Design review of a minibinder against a Pseudomonas DUF2845 domain-containing protein

The target was a DUF2845 domain-containing protein from Pseudomonas.

Target sequence: MVNGKHIAVLAWMFLAFSASSEASSMRCGTSIVSEGDTMQQVLDKCGAPISKEVWQPKLRVNGVPEKGAAKLEFWTYGPSGGVYRKLRFIDDRLVEVQIEWR

Starting minibinder sequence: NEPHLSEEELKRLANRVLRQLQEALREAPGSPEVDPAEFEEFRRSARRFVRYASPADREKMRDLILDEVEASGPPRGERYLRAFERIVAEQ

This is the structural model for those sequences.
């Protein structure tokens, strides 16, 4: 019979092997902000955005947040190099940097 | 030169190039290989952008692509940067 003790080790190695990450990033002077950074980390590295937009979690009919619903927040930086950068946060974490050509 | 795009049309095309780049860099950043269909879509959009863009706008786009490649890590991104540079050189 195969022992189950090695399943956890193989799963760990398998997860570590797929450690490639999807990331968008933004350079702020000598610093870089990346997906996973908190809002505070972005403020510390890049300063205040020129604008913010907040989208509240989607609610069910009874006013309770839908399962898995999240607060979305969008910060805009720029213009820099002729573009704006829009940062999308889900629950305080940076998840996307989108470049907007102007 | 002829034909000419409106400023808004050029902006939409530029944004398409940048969005395609960012999505490609996001989806598999650790691999040097590109998805052939995705890469061809990028090249098609880039050729169209370069056809209508001024030399200054071509350089601006190159600098933005370089910034994204440096920020996200290089192996796949260098493929995209070199493809863009070749397209510019073909003009």
């Amino acid at each position: 019979m195969v022992n189950g003790k090695h399943i956890a080790v193989l799963a760990w190695m398998f997860l570590a092997f797929s450690a490639s990450s999807e990331a968008s990033s933004m350079r702020c002077g000598t610093s870089i902000v990346s997906e996973g950074d908190t809002m505070q980390q972005v403020l510390d590295k890049c300063g205040a955005p020129i604008s913010k937009e907040v989208w509240q979690p989607k609610l069910r009919v009874n006013g309770v947040p839908e399962k898995g619903a999240a607060k979305l927040e969008f910060w805009t930086y720029g213009p820099s190099g002729g573009v704006y950068r829009k940062l999308r946060f889900i629950d305080d974490r940076l998840v996307e940097v989108q470049i907007e050509w102007r | 030169n002829e034909p000419h795009l409106s400023e808004e049309e050029l902006k939409r095309l530029a944004n398409r190039v940048l969005r395609q780049l960012q999505e490609a860099l996001r989806e598999a950043p650790g691999s040097p290989e590109v998805d052939p269909a995705e890469f061809e879509e990028f090249r098609r959009s880039a050729r169209r952008f370069v056809r209508y863009a001024s030399p200054a706008d071509r350089e601006k786009m190159r600098d933005l692509i370089l910034d994204e490649v440096e920020a996200s890590g290089p192996p796949r991104g260098e493929r995209y940067l070199r493809a863009f540079e070749r397209i510019v050189a073909e003009q």

All structures and outcomes described here were predicted by computation, and none was measured in an experiment.

The first variant carried Q22E in the binder's first helix, where Gln22 hydrogen-bonded to the backbone of target Val97 and lay against Ile99. It ranked worse than the starting design, which remained the current lead. Glu22 touched target Gln98 and bonded to the backbone of Ile99, as did binder Arg19. A glutamate cannot donate a hydrogen bond as an amide can, so it was probably a poorer partner for this target strand.

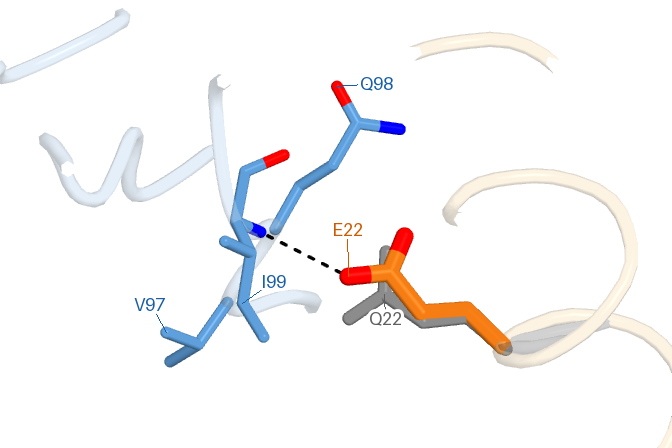
Q22E with the old binder laid onto the new pose, showing the old side chain in gray, the new one in orange and target Val97, Gln98 and Ile99 in blue. Here and below, any dashes link polar atoms that lie close in one sampled model; the text goes by what most predictions agree on, which may be fewer bonds.

A71V changed an alanine in the binder's third helix whose backbone hydrogen-bonded to target Ser25. Predicted binding was improved, and this variant became the current lead. Val71 rested against target Ser25 and Arg27, while binder Asp67 gained a salt bridge to target Arg85. The branched side chain likely covered surface that a methyl group could not reach.

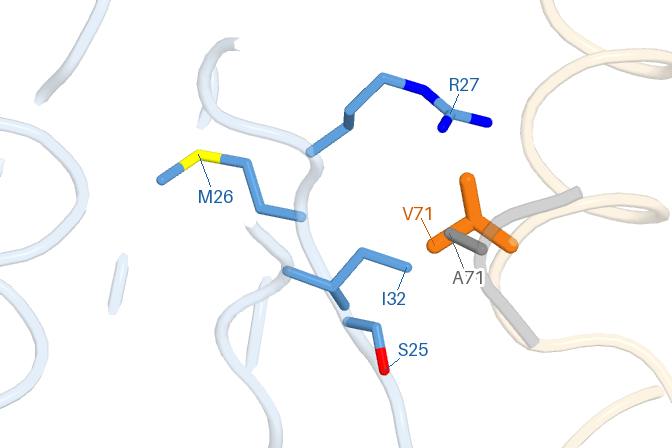
A71V beside target Ser25, Met26, Arg27 and Ile32.

The replacement A28G removed the methyl group from a binder loop residue that had no lasting contact with the target. The ranking was essentially unchanged, and Ala28 stayed. Gly28 only grazed target Ser20 and Glu22, suggesting that neither the methyl group nor the added flexibility mattered much here.

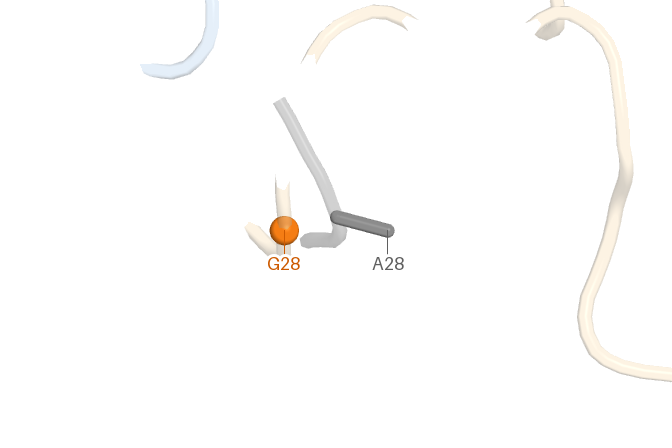
A28G, with no target residue near enough to be drawn.

E68R reversed the charge of binder Glu68, which leaned on target Ile99 from the third helix. This variant was predicted to bind far worse than the current lead. Arg68 still reached Ile99, and binder Arg26 gained a salt bridge to target Glu96, but binder Gln22 lost its packing against Ile99 and binder Val71 parted from target Arg27. A positive charge near target Arg85 may have been repelled, unsettling the surrounding contacts.

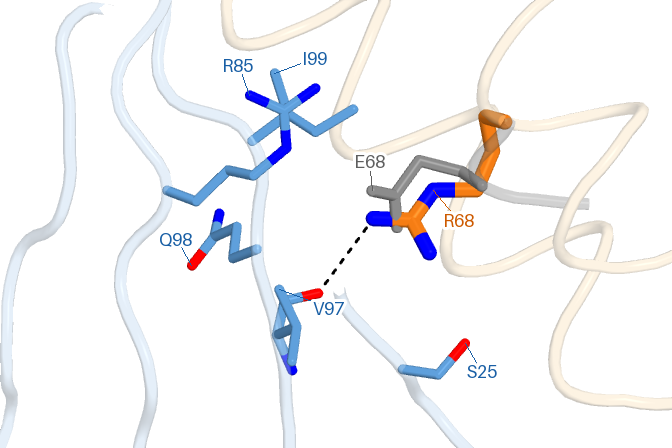
E68R among target Ser25, Arg85, Val97, Gln98 and Ile99.

On the same binder helix, L64K put a lysine in place of the leucine that contacted target Val83 and Trp101. Predicted binding was greatly reduced. The complex could not be modelled reliably, so there were no new contacts to interpret. A plausible cause was the cost of burying a charged amino group against nonpolar side chains, with target Arg85 also close by.

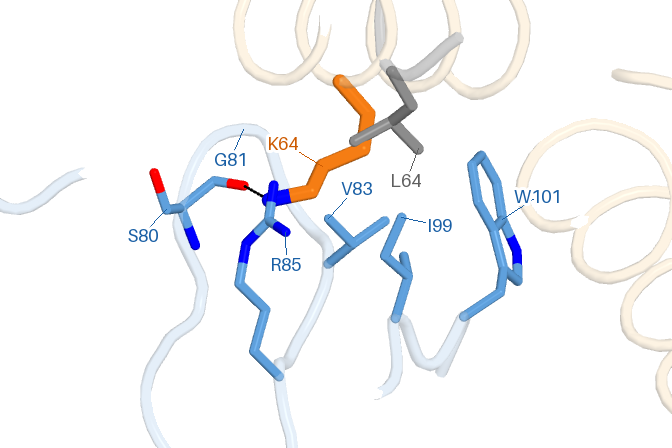
L64K with nearby target residues, including Val83, Arg85, Ile99 and Trp101.

Binder Ala14, in the first helix, touched target Trp101, and A14H exchanged its methyl group for an imidazole ring. The result was far inferior by the score. His14 still met the tryptophan, and new contacts appeared from binder Leu10 to target Trp101, from binder Lys11 to the backbone of target Arg102 and from binder Asn15 to target Glu100. However, binder Asn15, Leu18 and Phe49 all lost their packing against Trp101. The larger side chain seemed to have crowded the tryptophan out of its usual seat in the binder.

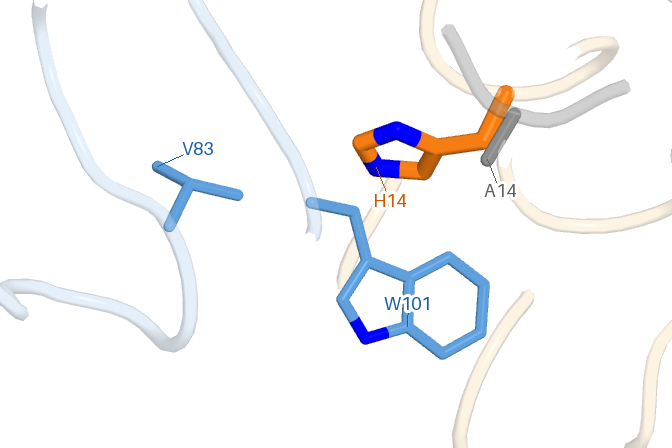
A14H next to target Val83 and Trp101.

N15L replaced the neighboring binder asparagine, which both lay against target Trp101 and hydrogen-bonded to its backbone. The variant ranked far below the current lead, and its placement on the target was uncertain. Leucine is close to asparagine in size but has no polar group on its side chain, so the missing hydrogen bond was a likely cause.

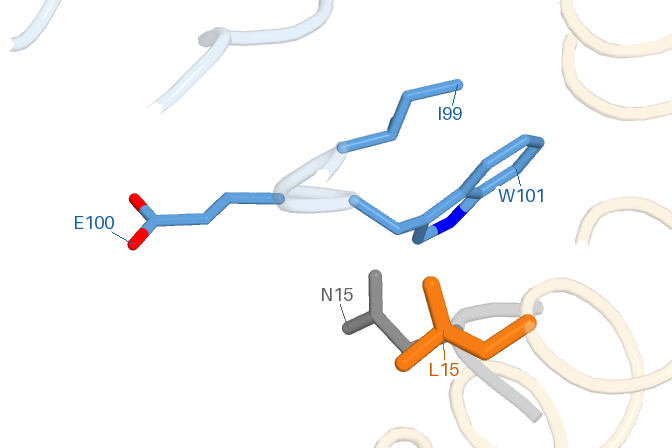
N15L alongside target Ile99, Glu100 and Trp101.

With K11W, a large aromatic ring took the place of a lysine in the binder's first helix that touched target Trp101 and Arg102. Predicted binding stayed about the same, and the replacement was not kept. Trp11 contacted the same residues. This position, facing the very end of the target chain, apparently had room for quite different side chains.

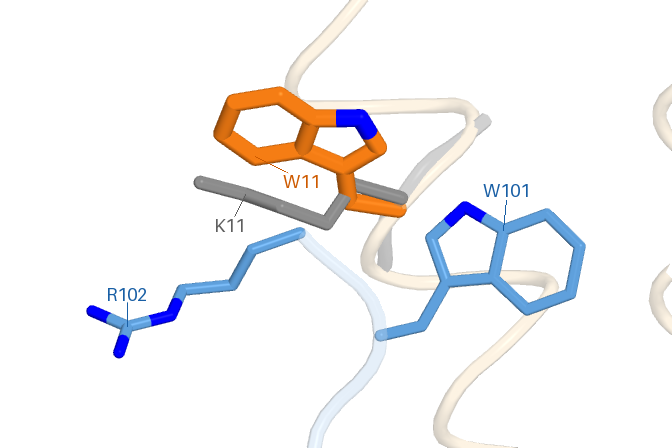
K11W with target Trp101 and Arg102.

N15A shortened binder Asn15, removing the amide from a residue that bonded to the backbone of target Trp101 and packed against it. Predicted binding fell sharply. Ala15 made no persistent contact, binder Leu18 separated from Trp101, and the salt bridge from binder Arg26 to target Glu35 disappeared, although binder Lys60 gained a hydrogen bond to the backbone of target Arg102. Taken with the leucine result, this suggested that the position depended on the amide's hydrogen bonding more than on bulk.

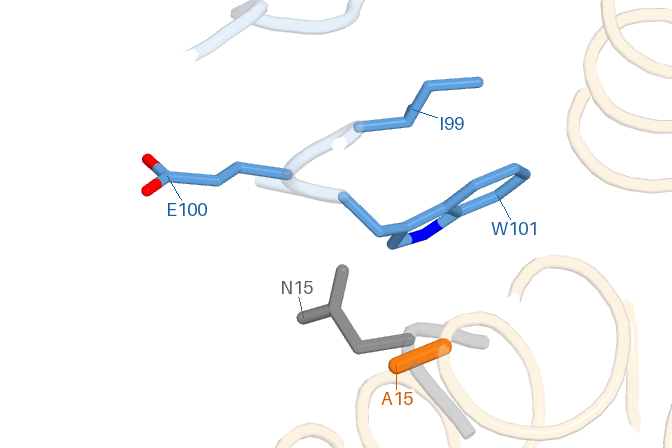
N15A near target Ile99, Glu100 and Trp101.

Q22Y introduced a tyrosine where binder Gln22 bonded to the backbone of target Val97 and touched Ile99. The variant ranked far worse, and no dependable bound arrangement emerged. Tyrosine can form hydrogen bonds, but its hydroxyl sits at the end of a long, rigid ring and probably could not take the amide's place against the strand.

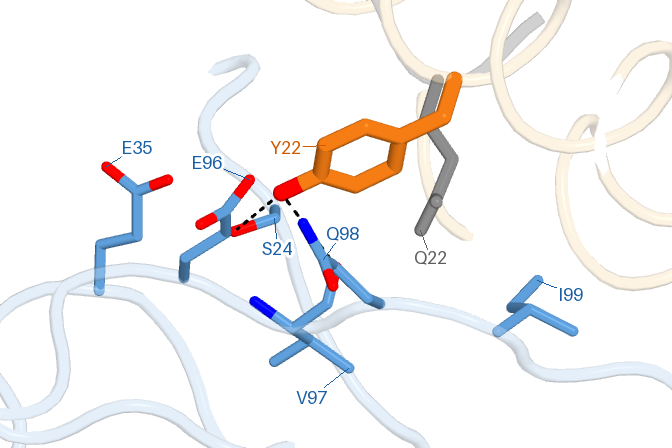
Q22Y among target Ser24, Glu35 and Glu96 through Ile99.

V71D placed a negative charge at binder Val71, which rested on target Ser25 and Arg27. This design was predicted to bind worse, so the valine stayed. Asp71 formed a salt bridge with Arg27, but the valine's packing was gone. An exposed ion pair has to compete with water, and here it may have been worth less than the nonpolar contact it displaced.

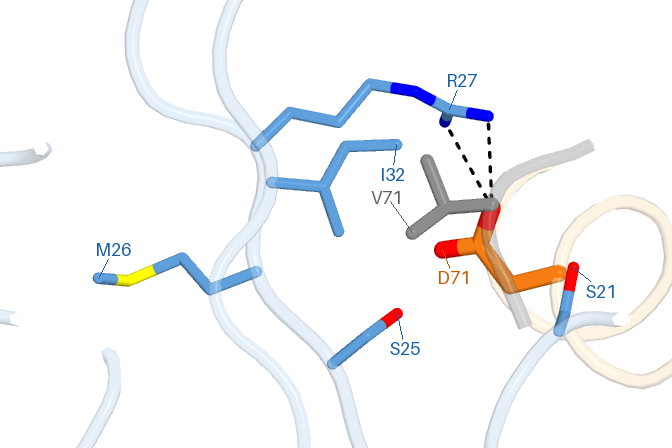
V71D beside target Ser21, Ser25, Met26, Arg27 and Ile32.

In Q22D, a shorter, acidic side chain replaced binder Gln22, the partner of the target's Val97 backbone and of Ile99. Predicted binding was much reduced. Asp22 had no stable hold on the target, and binder Lys11 lost contact with target Arg102, while binder Arg26 and Pro29 picked up target Ala23 and Ser20, respectively. Together, the glutamate, tyrosine and aspartate variants pointed to a need for both the reach and the amide of glutamine.

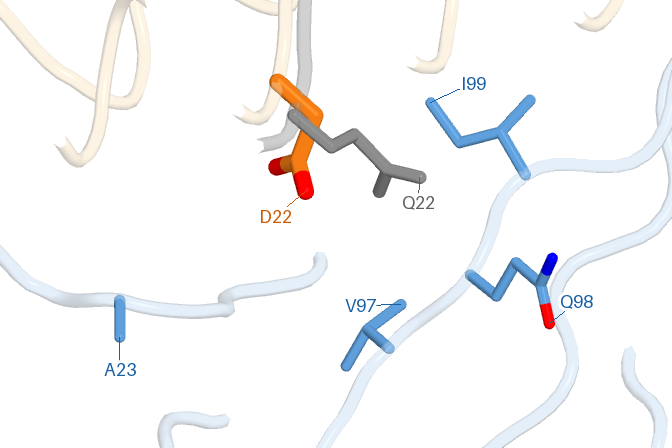
Q22D with target Ala23, Val97, Gln98 and Ile99.

E68P put a proline into the binder's third helix, at the glutamate that touched target Ile99. It was inferior to the current lead by the score. Pro68 did not keep up any target contact, and binder Val71 came away from target Ser25. Proline lacks the backbone hydrogen that a helix uses for bonding, so it may have distorted this segment. Like arginine, it also removed a negative charge from the vicinity of target Arg85.

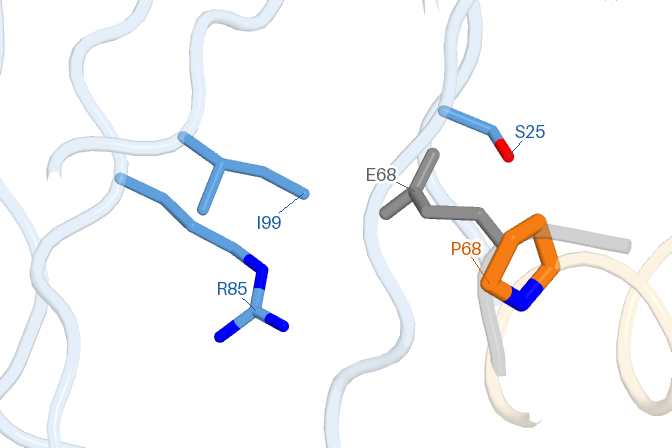
E68P near target Ser25, Arg85 and Ile99.

The replacement P29R altered a binder loop proline that, in the current lead, lay against target Glu22. The two designs ranked about level, and Pro29 was retained. Arg29 merely brushed Glu22 despite their opposite charges, and binder Asp67 lost a salt bridge to target Arg27. The contacts did not explain why that loss had so little effect.

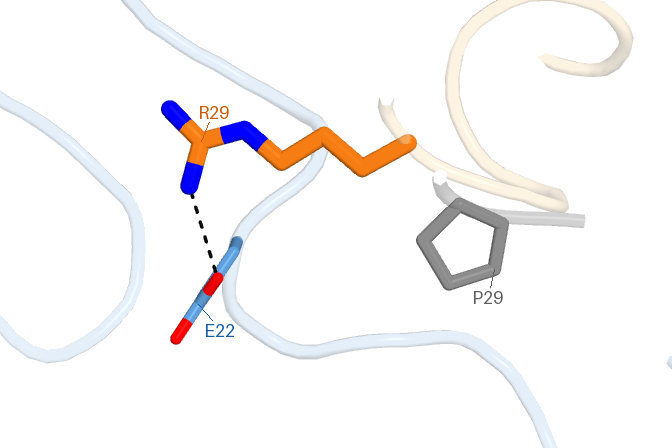
P29R and target Glu22, with the old binder laid onto the new pose.

L18Q swapped the first-helix binder residue Leu18, which contacted target Ile99 and Trp101, for a polar side chain of similar size. The variant was predicted to bind far worse and could not be placed on the target with confidence. An amide between these nonpolar residues would probably have shed its water without finding hydrogen bonds in return.

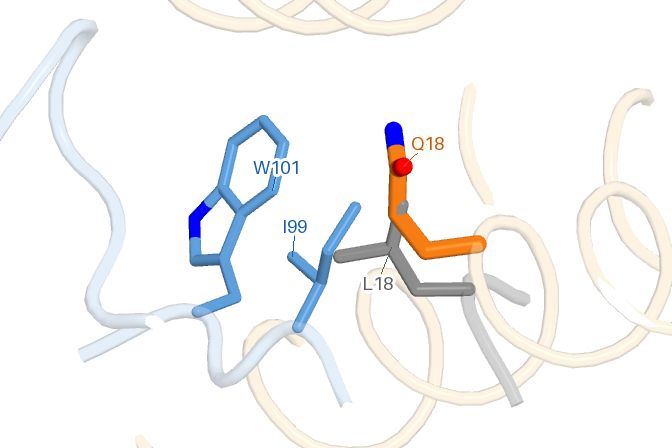
L18Q next to target Ile99 and Trp101.

A14L enlarged binder Ala14, which sat against target Trp101, while keeping it nonpolar. The ranking dropped steeply, and the modelled complex was too uncertain to yield contacts. Because histidine and leucine differ in chemistry yet both fared so poorly, lack of space beside the tryptophan was the simplest inference.

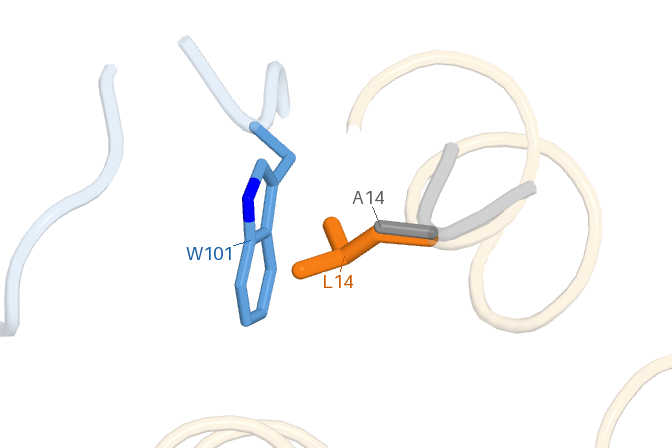
A14L and target Trp101, with the variant laid onto the earlier design's pose.

L64V shortened binder Leu64, the third-helix residue in contact with target Val83 and Trp101. This variant ranked better and became the current lead, carrying A71V with it. Val64 kept the contact with Val83 and now met target Ile99 in place of Trp101. Set beside the lysine result, this suggested that the site favored a nonpolar residue, and that a compact one fitted more easily among the target's hydrophobic side chains.

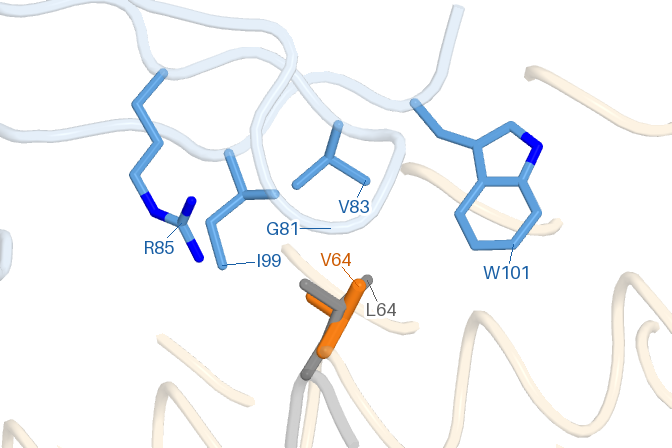
L64V among target Gly81, Val83, Arg85, Ile99 and Trp101.

A28G was then applied to the lead containing Val64 and Val71, in which binder Ala28 still had no regular partner on the target. Predicted binding was effectively unchanged, and the lead stood. Gly28 likewise made no sustained contact, although binder Val71 gained one with target Met26. As before, this loop position appeared to contribute little.

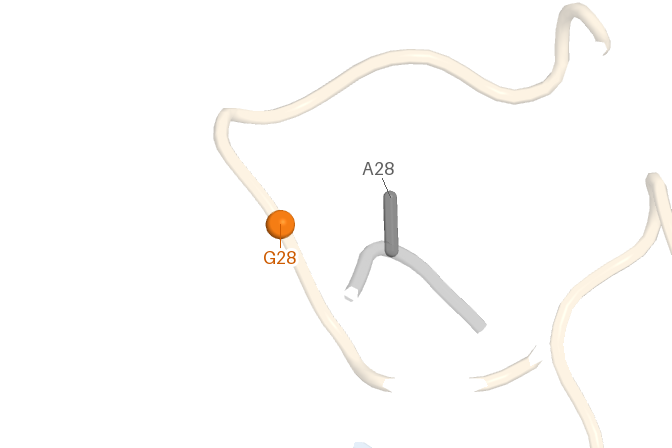
A28G with the old binder laid onto the new pose and no target residue close enough to be drawn.

The best design overall was the starting minibinder with A71V and L64V. It ranked far better than the start, and its interface was predicted with confidence.

Final minibinder sequence: NEPHLSEEELKRLANRVLRQLQEALREAPGSPEVDPAEFEEFRRSARRFVRYASPADREKMRDVILDEVEVSGPPRGERYLRAFERIVAEQ

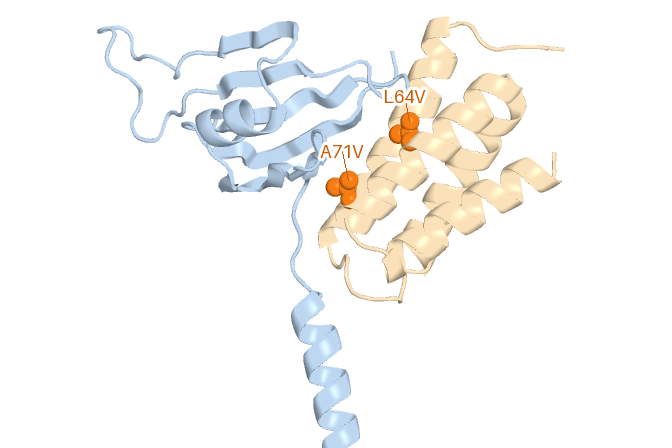
The whole final complex, with the target in pale blue, the binder in pale orange and the side chains introduced by L64V and A71V as orange spheres.

The predictions favored a binder that enclosed target Trp101 and covered the nearby Ile99 and Val83. In the final model, binder Ala14, Asn15, Leu18, Phe49, Asp57, Lys60 and Met61 surrounded the tryptophan, though only the first three of these were varied. The preferred binder side chains were a very small one at position 14, a nonpolar one at 18 and a compact nonpolar one at 64. Amides were favored at binder positions 15 and 22, where Asn15 hydrogen-bonded to the target backbone at Trp101 and Gln22 did so at Val97 and Ile99.

Farther along the binder's third helix, the predictions favored keeping Glu68 against target Ile99 and placing valine at 71 against target Ser25 and Arg27. Modelled salt bridges joined binder Arg26 to target Glu35, binder Asp67 to target Arg27 and Arg85, and binder Glu70 to target Arg27, but no variant tested them directly. The replacements tried at binder positions 11, 28 and 29 made little difference. For predicted binding, the things to avoid in the binder were added bulk at 14, loss of the amide at 15 or 22, a polar or charged residue at 18 or 64, arginine or proline at 68, and trading the valine's packing at 71 for an aspartate's salt bridge.